# Walking Through a Binder Design Against a ParB/Sulfiredoxin Domain Protein

The target is a bacterial ParB/Sulfiredoxin domain-containing protein.

Target sequence: MVFEELLNFPEDVIEQWIKPYAELSGWPPKVGIDGVPTDRWRYLLSLKPLSWWQSGEWVKCKGSLSIHDLSDGSRDSIVKMALAYLTGAKNEYSISMSDMGERLDKISEYLQTHKKLPCSPILYEGVDGLSVADGNHRLCMLYIFQGYFKLPIPEQMQVLVDKEIEYWIYRPVQNVG

Starting binder: SLPPELQEMQEEVQKIFLEVKEMSARYKKVLEEERDEYSDEEIEEMEEDINEKNEELIEKYIELLKKL

This is the structural model for those sequences.
């Protein structure tokens, strides 16, 4: 499958993020009246038009990606997900998605064994910080293992994991005029 | 270590966290082992009580996190 619309995307970003969803939902996405992808792609591409994704550049970073570096929306989403996982409480992040708990459990098992993430999270520069395009579950579980939330965690998650991770940042080009 | 004000907020958040966790564990046990002992209405009430407390937890935790 060829992604002619995303020639500026690194192969890793295509392989881990775009290609799996394209195999399930088709490519290219249909575009709505507002110029933004429709259906599943609307949210997968963060409510951005394809042109927004086409004009910028990607950078691979390494470091400790603090929850404070994230946009308010991404931070709050990850916090809600972590709290739902740790308490077992049913909410939009623990009940309505039939496989959310299973995804988090799989990532937890990977971290317990390998002490690092299975693949680099994908972020973009937003108005108020870094927004997560793909990797919310990975970052959520990483932060739980790192003790970021300062809450009681299960004994099997009390394992030292890598403090620094590799991650992708998309930097959009701000068009003048 | 945290400043005293933030320490008190952390302690409050941890208390609410443990309460939600205990409520959720009880609810799960009811669904898996004791379902026949409760009406549908009682089950729904348990779920609603958890949701309300969990919303309080989320709000207070995000408030604390913004100050860290």

Every structure and every binding outcome below is a computational prediction; no experimental measurements were used.

## Round 1: V20P, I62M, L65I, K66R

Binding to the target under V20P, I62M, L65I and K66R was predicted to be greatly impaired against the baseline, the best design so far, which therefore stayed unchanged. On the binder's first helix, Pro20 still met the target's Thr87, as Val20 had. On its second helix, Met62 kept Asp76 and added Val79 and Lys80, but Ile65 gave up Ile67 and His68, keeping Arg75 and adding Tyr148. Proline fits poorly inside a helix, which may have contributed.

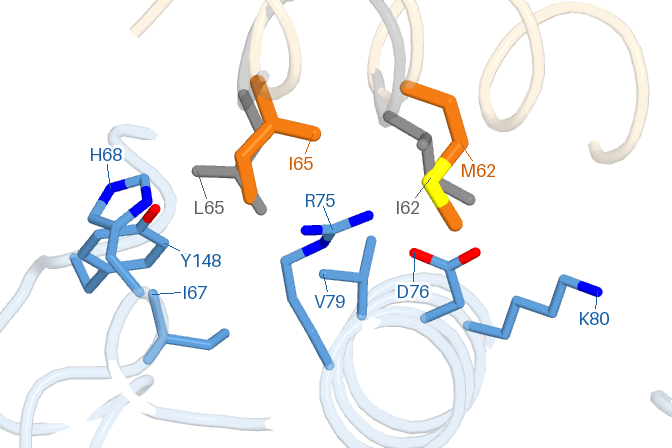
Close-up of L65I and I62M, with the old side chains in gray, the new ones in orange and target residues including Arg75, Asp76 and Tyr148 in blue. Throughout, dashed lines are the polar contacts of just the one model drawn; the text goes by what most predictions agree on, which may be fewer bonds.

## Round 2: F17M, L31V, K66R, L68P

For F17M, L31V, K66R and L68P together, the modelled effect was strongly unfavorable for binding, and the baseline stood. Phe17, on helix 1, had nestled among the target's Leu86, Thr87, Leu151 and Pro152. The model could not place the new design reliably, so its contacts can't be read. One plausible factor is that methionine lacks phenylalanine's aromatic ring.

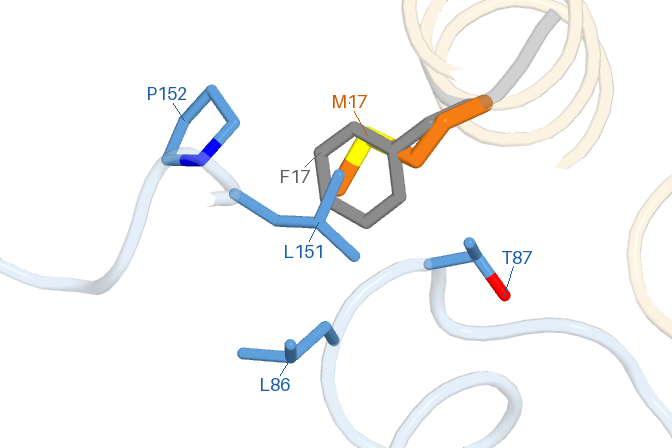
Close-up of F17M beside the target's Leu86, Thr87, Leu151 and Pro152.

## Round 3: Q10N, L57S

The predicted verdict on the Q10N and L57S variant was an impaired binder, so the baseline was kept. Gln10's side chain had hydrogen-bonded to the backbone of the target's Lys150; the shorter Asn10 had no lasting contact, though the binder's Gln14 picked up that bond. On helix 2, Leu57 had packed against Leu83, which Ser57 hardly reached. A small, polar serine is probably a poor partner for a leucine.

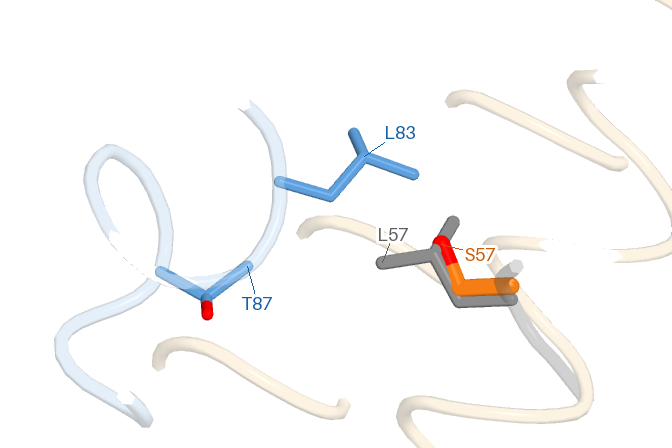
Close-up of L57S beside the target's Leu83 and Thr87.

## Round 4: S24I, R26E, L57F, Y61F

In our computational screen, the combination of S24I, R26E, L57F and Y61F was predicted to weaken binding, and the baseline held. Phe57 gained Thr87 alongside Leu83, and Phe61 kept its hydrophobic neighbors while losing Tyr61's hydrogen bond to the Phe149 backbone. Residue 26 touched nothing in either version. Ile24 gained contacts but lost Ser24's bond to the Ala89 backbone, which a nonpolar side chain cannot make; that may have cost something.

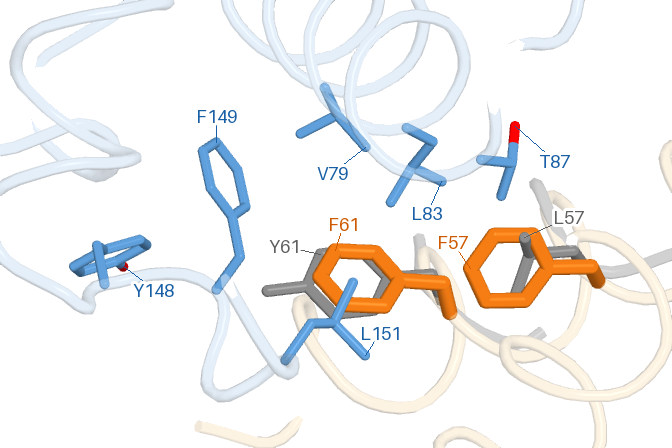
Close-up of Y61F and L57F near the target's Val79, Leu83, Phe149 and Leu151.

## Round 5: E8K, N51D, E55K, L68Q

Binding to the target under E8K, N51D, E55K and L68Q was predicted to be improved, and this design became the new baseline. Residues 8 and 55 had no steady target contact before or after, and Asp51 grazed Lys90 just as Asn51 had. At the binder's tail, Gln68 lightly touched Lys150 as well as His68. Elsewhere, Ile58 gained Asn91 while Leu65 loosened from Ile67, His68 and Arg75. These contacts don't explain the gain.

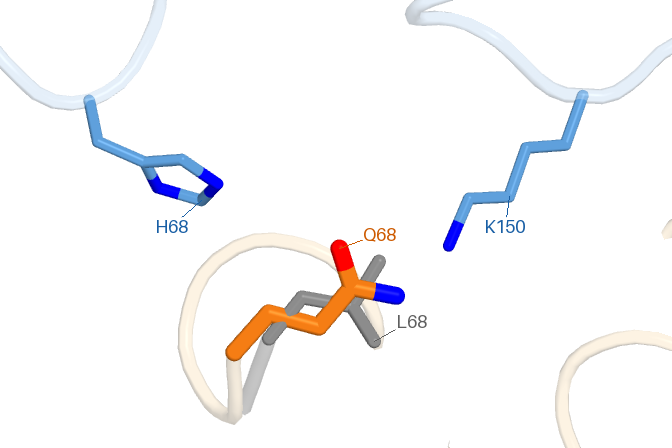
Close-up of L68Q near the target's His68 and Lys150.

## Round 6: Q10E, F17T, I58L, Q68L

For Q10E, F17T, I58L and Q68L, the last restoring the starting residue, the expected effect was strongly unfavorable for binding. The baseline stayed. Its Phe17 still filled the space by Leu86, Thr87, Leu151 and Pro152, and Ile58 lay against Lys80 and Asn91. No dependable placement emerged for the variant. Threonine is smaller and more polar than phenylalanine, a likely handicap at position 17, though four swaps came together.

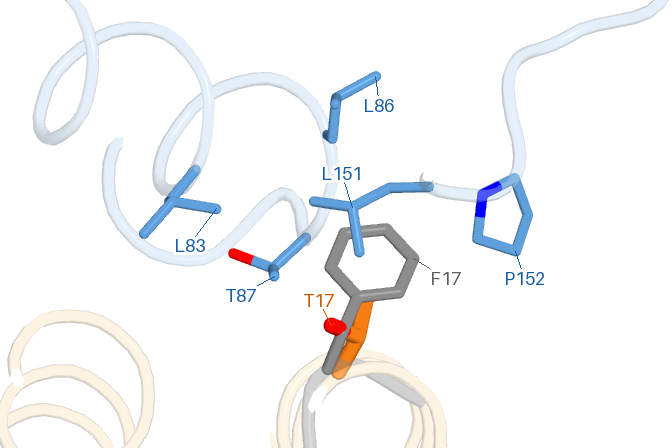
Close-up of F17T near the target's Leu86, Thr87, Leu151 and Pro152.

## Round 7: E11K, Q14N

The computed verdict on the E11K and Q14N variant was an equivalent binder, so the baseline was not replaced. Residue 11 on helix 1 made no steady contact with either charge. Gln14 had packed against the target's Pro152; Asn14 instead brushed Lys150 and Leu151, while Leu65 regained Arg75. The small trade in contacts is consistent with little change.

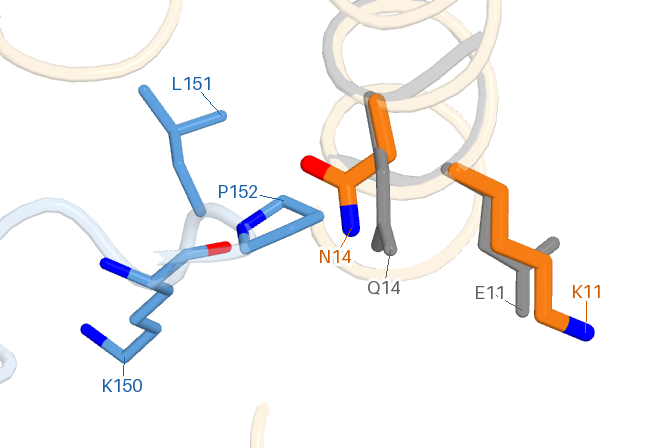
Close-up of Q14N and E11K near the target's Lys150, Leu151 and Pro152.

## Round 8: S24Y, L57S, Y61N, I62D

In our computational screen, S24Y, L57S, Y61N and I62D together were predicted to weaken binding greatly, leaving the baseline in place. Tyr24 still packed on Gly88 and Ala89, but its hydrogen bond moved to the Gly88 backbone. Ser57 only skimmed Leu83, and Asn61 swapped Val79, Phe149 and Leu151 for Leu83. Asp62 put a negative charge near the target's Asp76, where Ile62 had been neutral; repulsion there probably hurt.

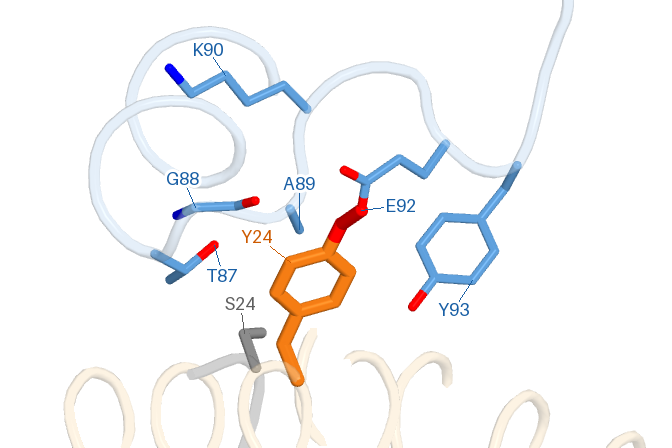
Close-up of S24Y near the target's Thr87, Gly88 and Ala89.

## Round 9: F17H, N54Q, I58L, Y61E

Binding to the target under F17H, N54Q, I58L and Y61E was predicted to be severely impaired, and the baseline remained. Before the swaps, Asn54's side chain bonded to the Lys90 backbone, and Tyr61 met Val79, Phe149 and Leu151. The variant had no trustworthy modelled position to compare. Glu61 would bring a charge to a mostly hydrophobic patch, a plausible part of the problem.

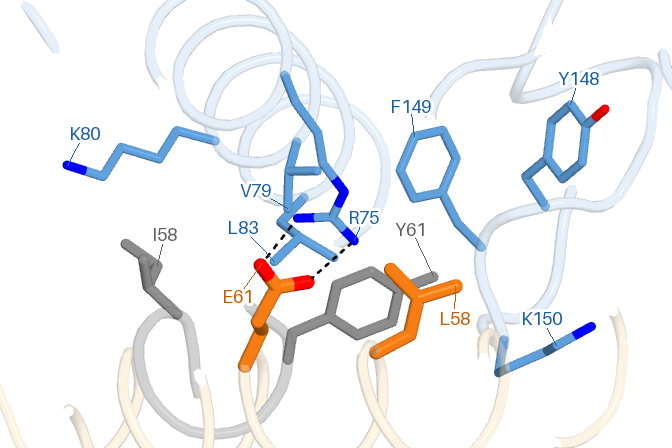
Close-up of Y61E and I58L near the target's Val79, Lys80, Leu83 and Phe149.

## Round 10: Y61L, I62Y, L65N, K66Q

For Y61L, I62Y, L65N and K66Q, the predicted effect was strongly unfavorable for binding, so the baseline carried on. Leu61 kept only Leu83, losing Tyr61's contacts with Val79, Phe149 and Leu151. Tyr62 gained a hydrogen bond to Asp76 and packed on Val79. Asn65 touched His68 and Tyr148 faintly, and Gln66 lost Lys66's contact with Arg75. The new bond evidently didn't rescue the design, but the contacts don't show which swap did the harm.

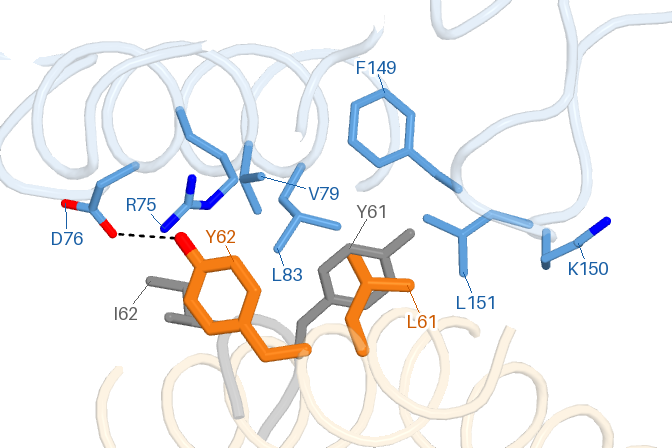
Close-up of Y61L and I62Y near the target's Asp76, Val79, Leu83 and Phe149.

## Round 11: V20T, N54Y

The modelled verdict on the V20T and N54Y variant was an equivalent binder, and the baseline stayed. Thr20 held on to Thr87 as Val20 had. Tyr54 exchanged Asn54's bond to the Lys90 backbone for one to the Lys80 backbone, and packed on Leu83, Ala84 and Ala89. Meanwhile Ile58 lost Asn91 and Lys66 lost its packing on Arg75. Tyrosine's larger surface may have offset those losses.

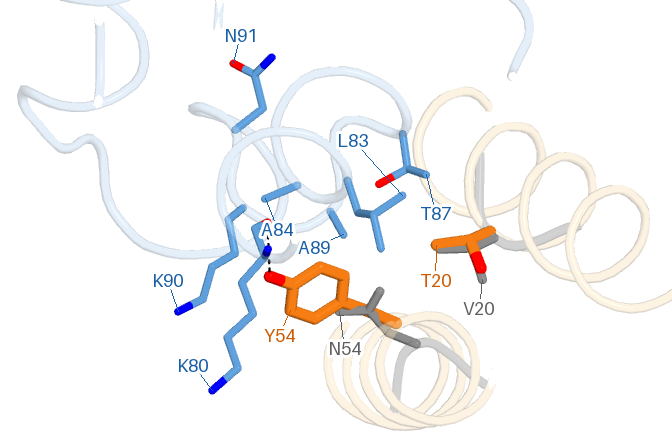
Close-up of N54Y and V20T near the target's Lys80, Leu83, Ala84, Thr87 and Ala89.

## Round 12: L57V, Q68S

In our computational screen, L57V with Q68S was predicted to weaken binding, and the baseline was retained. Val57 barely met Leu83, whereas Leu57 had packed firmly against it. Ser68 kept a light touch on His68 but lost Lys150. Ile58 gained Leu83 and Ile62 gained Val79, apparently without making up the difference. Valine is hydrophobic but smaller than leucine, which may explain the weaker contact at 57.

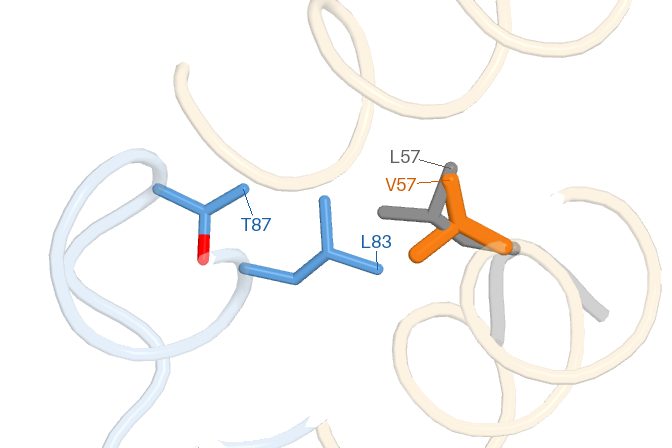
Close-up of L57V near the target's Leu83 and Thr87.

## Round 13: L2Q, F17H, D51T, I62V

Binding to the target under L2Q, F17H, D51T and I62V was predicted to be greatly impaired; the baseline did not move. Leu2 and Asp51 had only grazed Lys150 and Lys90, while Ile62 packed on Asp76 and Phe17 on its usual four neighbors. Again the model offered no reliable arrangement. Histidine has a ring but is more polar than phenylalanine, perhaps a poor match for that greasy site.

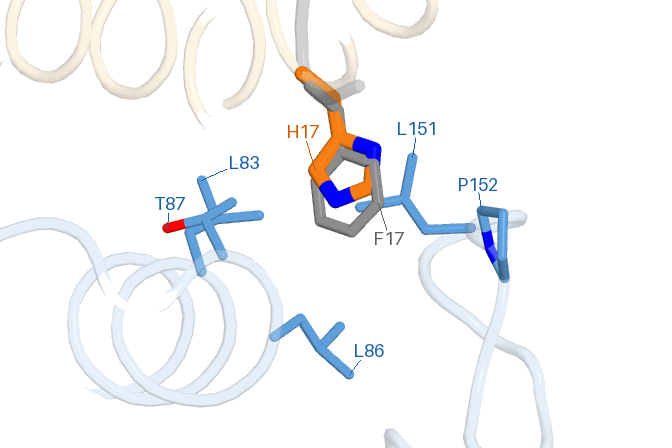
Close-up of F17H near the target's Leu86, Thr87, Leu151 and Pro152.

## Round 14: Q14N, K66R

For Q14N and K66R, the computed effect was neutral for binding, and the baseline was kept. Asn14 traded Gln14's packing on Pro152 for a hydrogen bond to the Lys150 backbone. Both Lys66 and Arg66 sat near the target's Arg75, a like charge, but Arg66 also formed a salt bridge with Asp76. That attraction may have balanced the lost packing on Arg75.

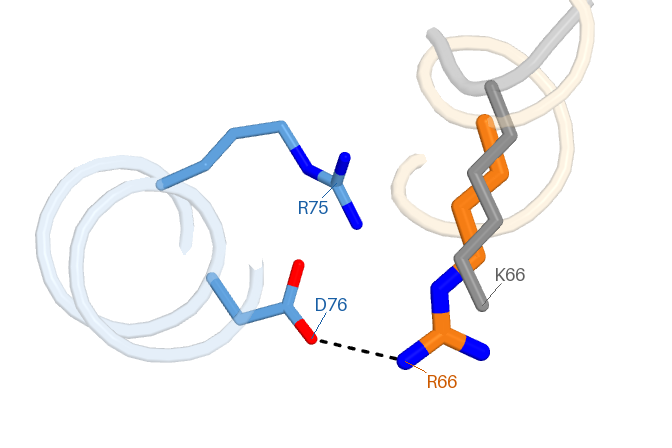
Close-up of K66R near the target's Arg75 and Asp76.

## Round 15: F17L, K21I, Y61F, L65H

The predicted verdict on the F17L, K21I, Y61F and L65H variant was a badly impaired binder, so the baseline persisted. Lys21 had packed on Thr87, and Leu65 had lightly touched His68 and Val79. The variant's placement was too uncertain to read. Leucine is greasy like phenylalanine but has no ring, a possible weakness at 17; the other three swaps can't be excluded.

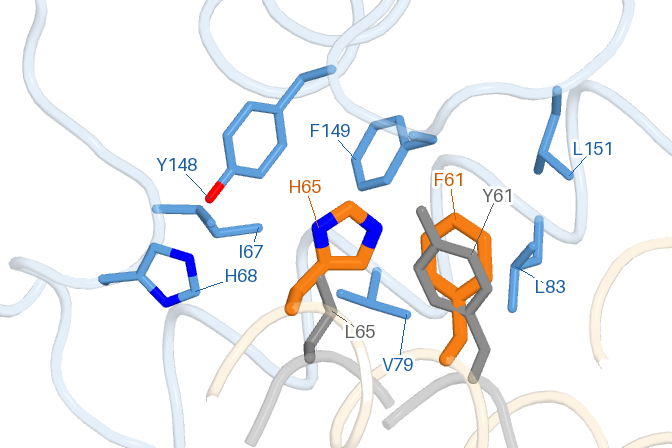
Close-up of Y61F and L65H near the target's His68, Val79, Phe149 and Leu151.

## Round 16: I58W, Y61V

In our computational screen, I58W with Y61V was predicted to leave binding about unchanged, and the baseline stayed. Trp58 reached Asp76, Val79, Lys80 and Leu83, and its side chain bonded to the Asp76 backbone. Val61 held Val79 and Leu83 but lost Phe149 and Leu151. The bonds from Gln10 to Lys150 and from Asn54 to Lys90 also vanished. Tryptophan's large surface may have compensated.

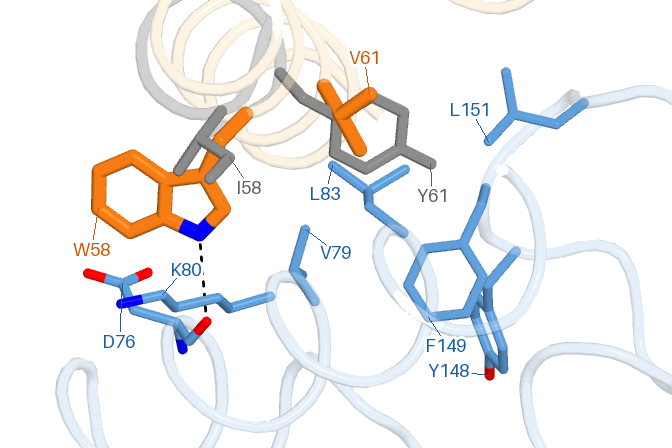
Close-up of Y61V and I58W near the target's Asp76, Val79, Lys80, Leu83 and Phe149.

## Round 17: N54S, Y61T

Binding to the target under N54S and Y61T was predicted to be improved, making this the new baseline. Ser54 lost the bond to the Lys90 backbone and only skimmed Ala89. Thr61 kept Val79 and gained Leu83, but gave up Phe149 and Leu151. Ser24 gained a bond to the Gly88 backbone and packing on Ala89, and Ile58 gained Leu83. Those gains may have helped, but the contacts don't settle it, nor which swap mattered more.

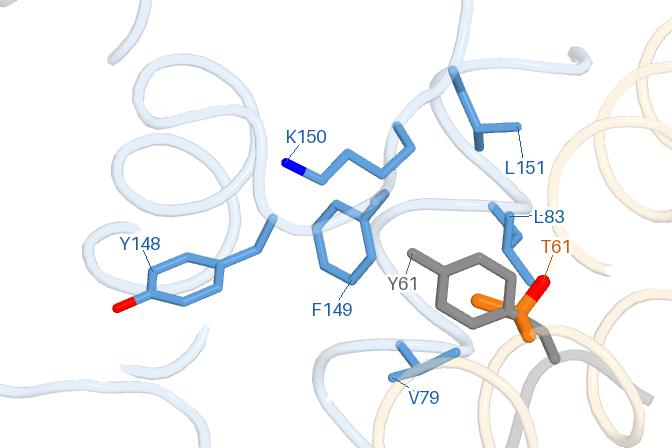
Close-up of Y61T near the target's Val79, Leu83, Phe149 and Leu151.

## The best design

The round 17 design finished as the best overall, predicted to bind far better than the start. It carries E8K, N51D, N54S, E55K, Y61T and L68Q.

Final binder: SLPPELQKMQEEVQKIFLEVKEMSARYKKVLEEERDEYSDEEIEEMEEDIDEKSKELIEKTIELLKKQ

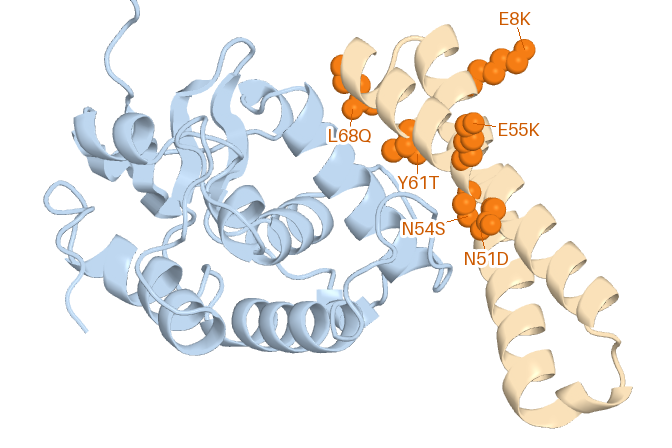
The whole final complex, with the target in pale blue, the binder in pale orange and the side chains that differ from the start as orange spheres.

## What this target wants from a binder

The predictions favor a hydrophobic core with a few polar contacts at its edges. On helix 1, phenylalanine at 17 looks most important: methionine, threonine, histidine and leucine all appeared in heavily weakened designs, though always alongside other swaps. Position 24 seems to want a small polar residue that can reach the Gly88 and Ala89 backbones; isoleucine and tyrosine both came with losses. Position 20 tolerated threonine, and 14 tolerated asparagine.

On helix 2, leucine at 57 suits the target's Leu83; serine, phenylalanine and valine each appeared only in weaker designs. Isoleucine at 62 is the safest choice, and an acid there faces Asp76. Position 61 needs no aromatic: threonine came with a gain and valine with no change, while asparagine, glutamate and leucine came with large losses. Position 54 accepted serine or tyrosine, and 58 accepted tryptophan. Arginine at 66 was tolerated once but also appeared in two poor combinations.

The predictions advise against shrinking or polarizing positions 17 and 57, and against adding negative charge beside Asp76. Since no swap was tested alone, each lesson is a lead to check, not a settled rule.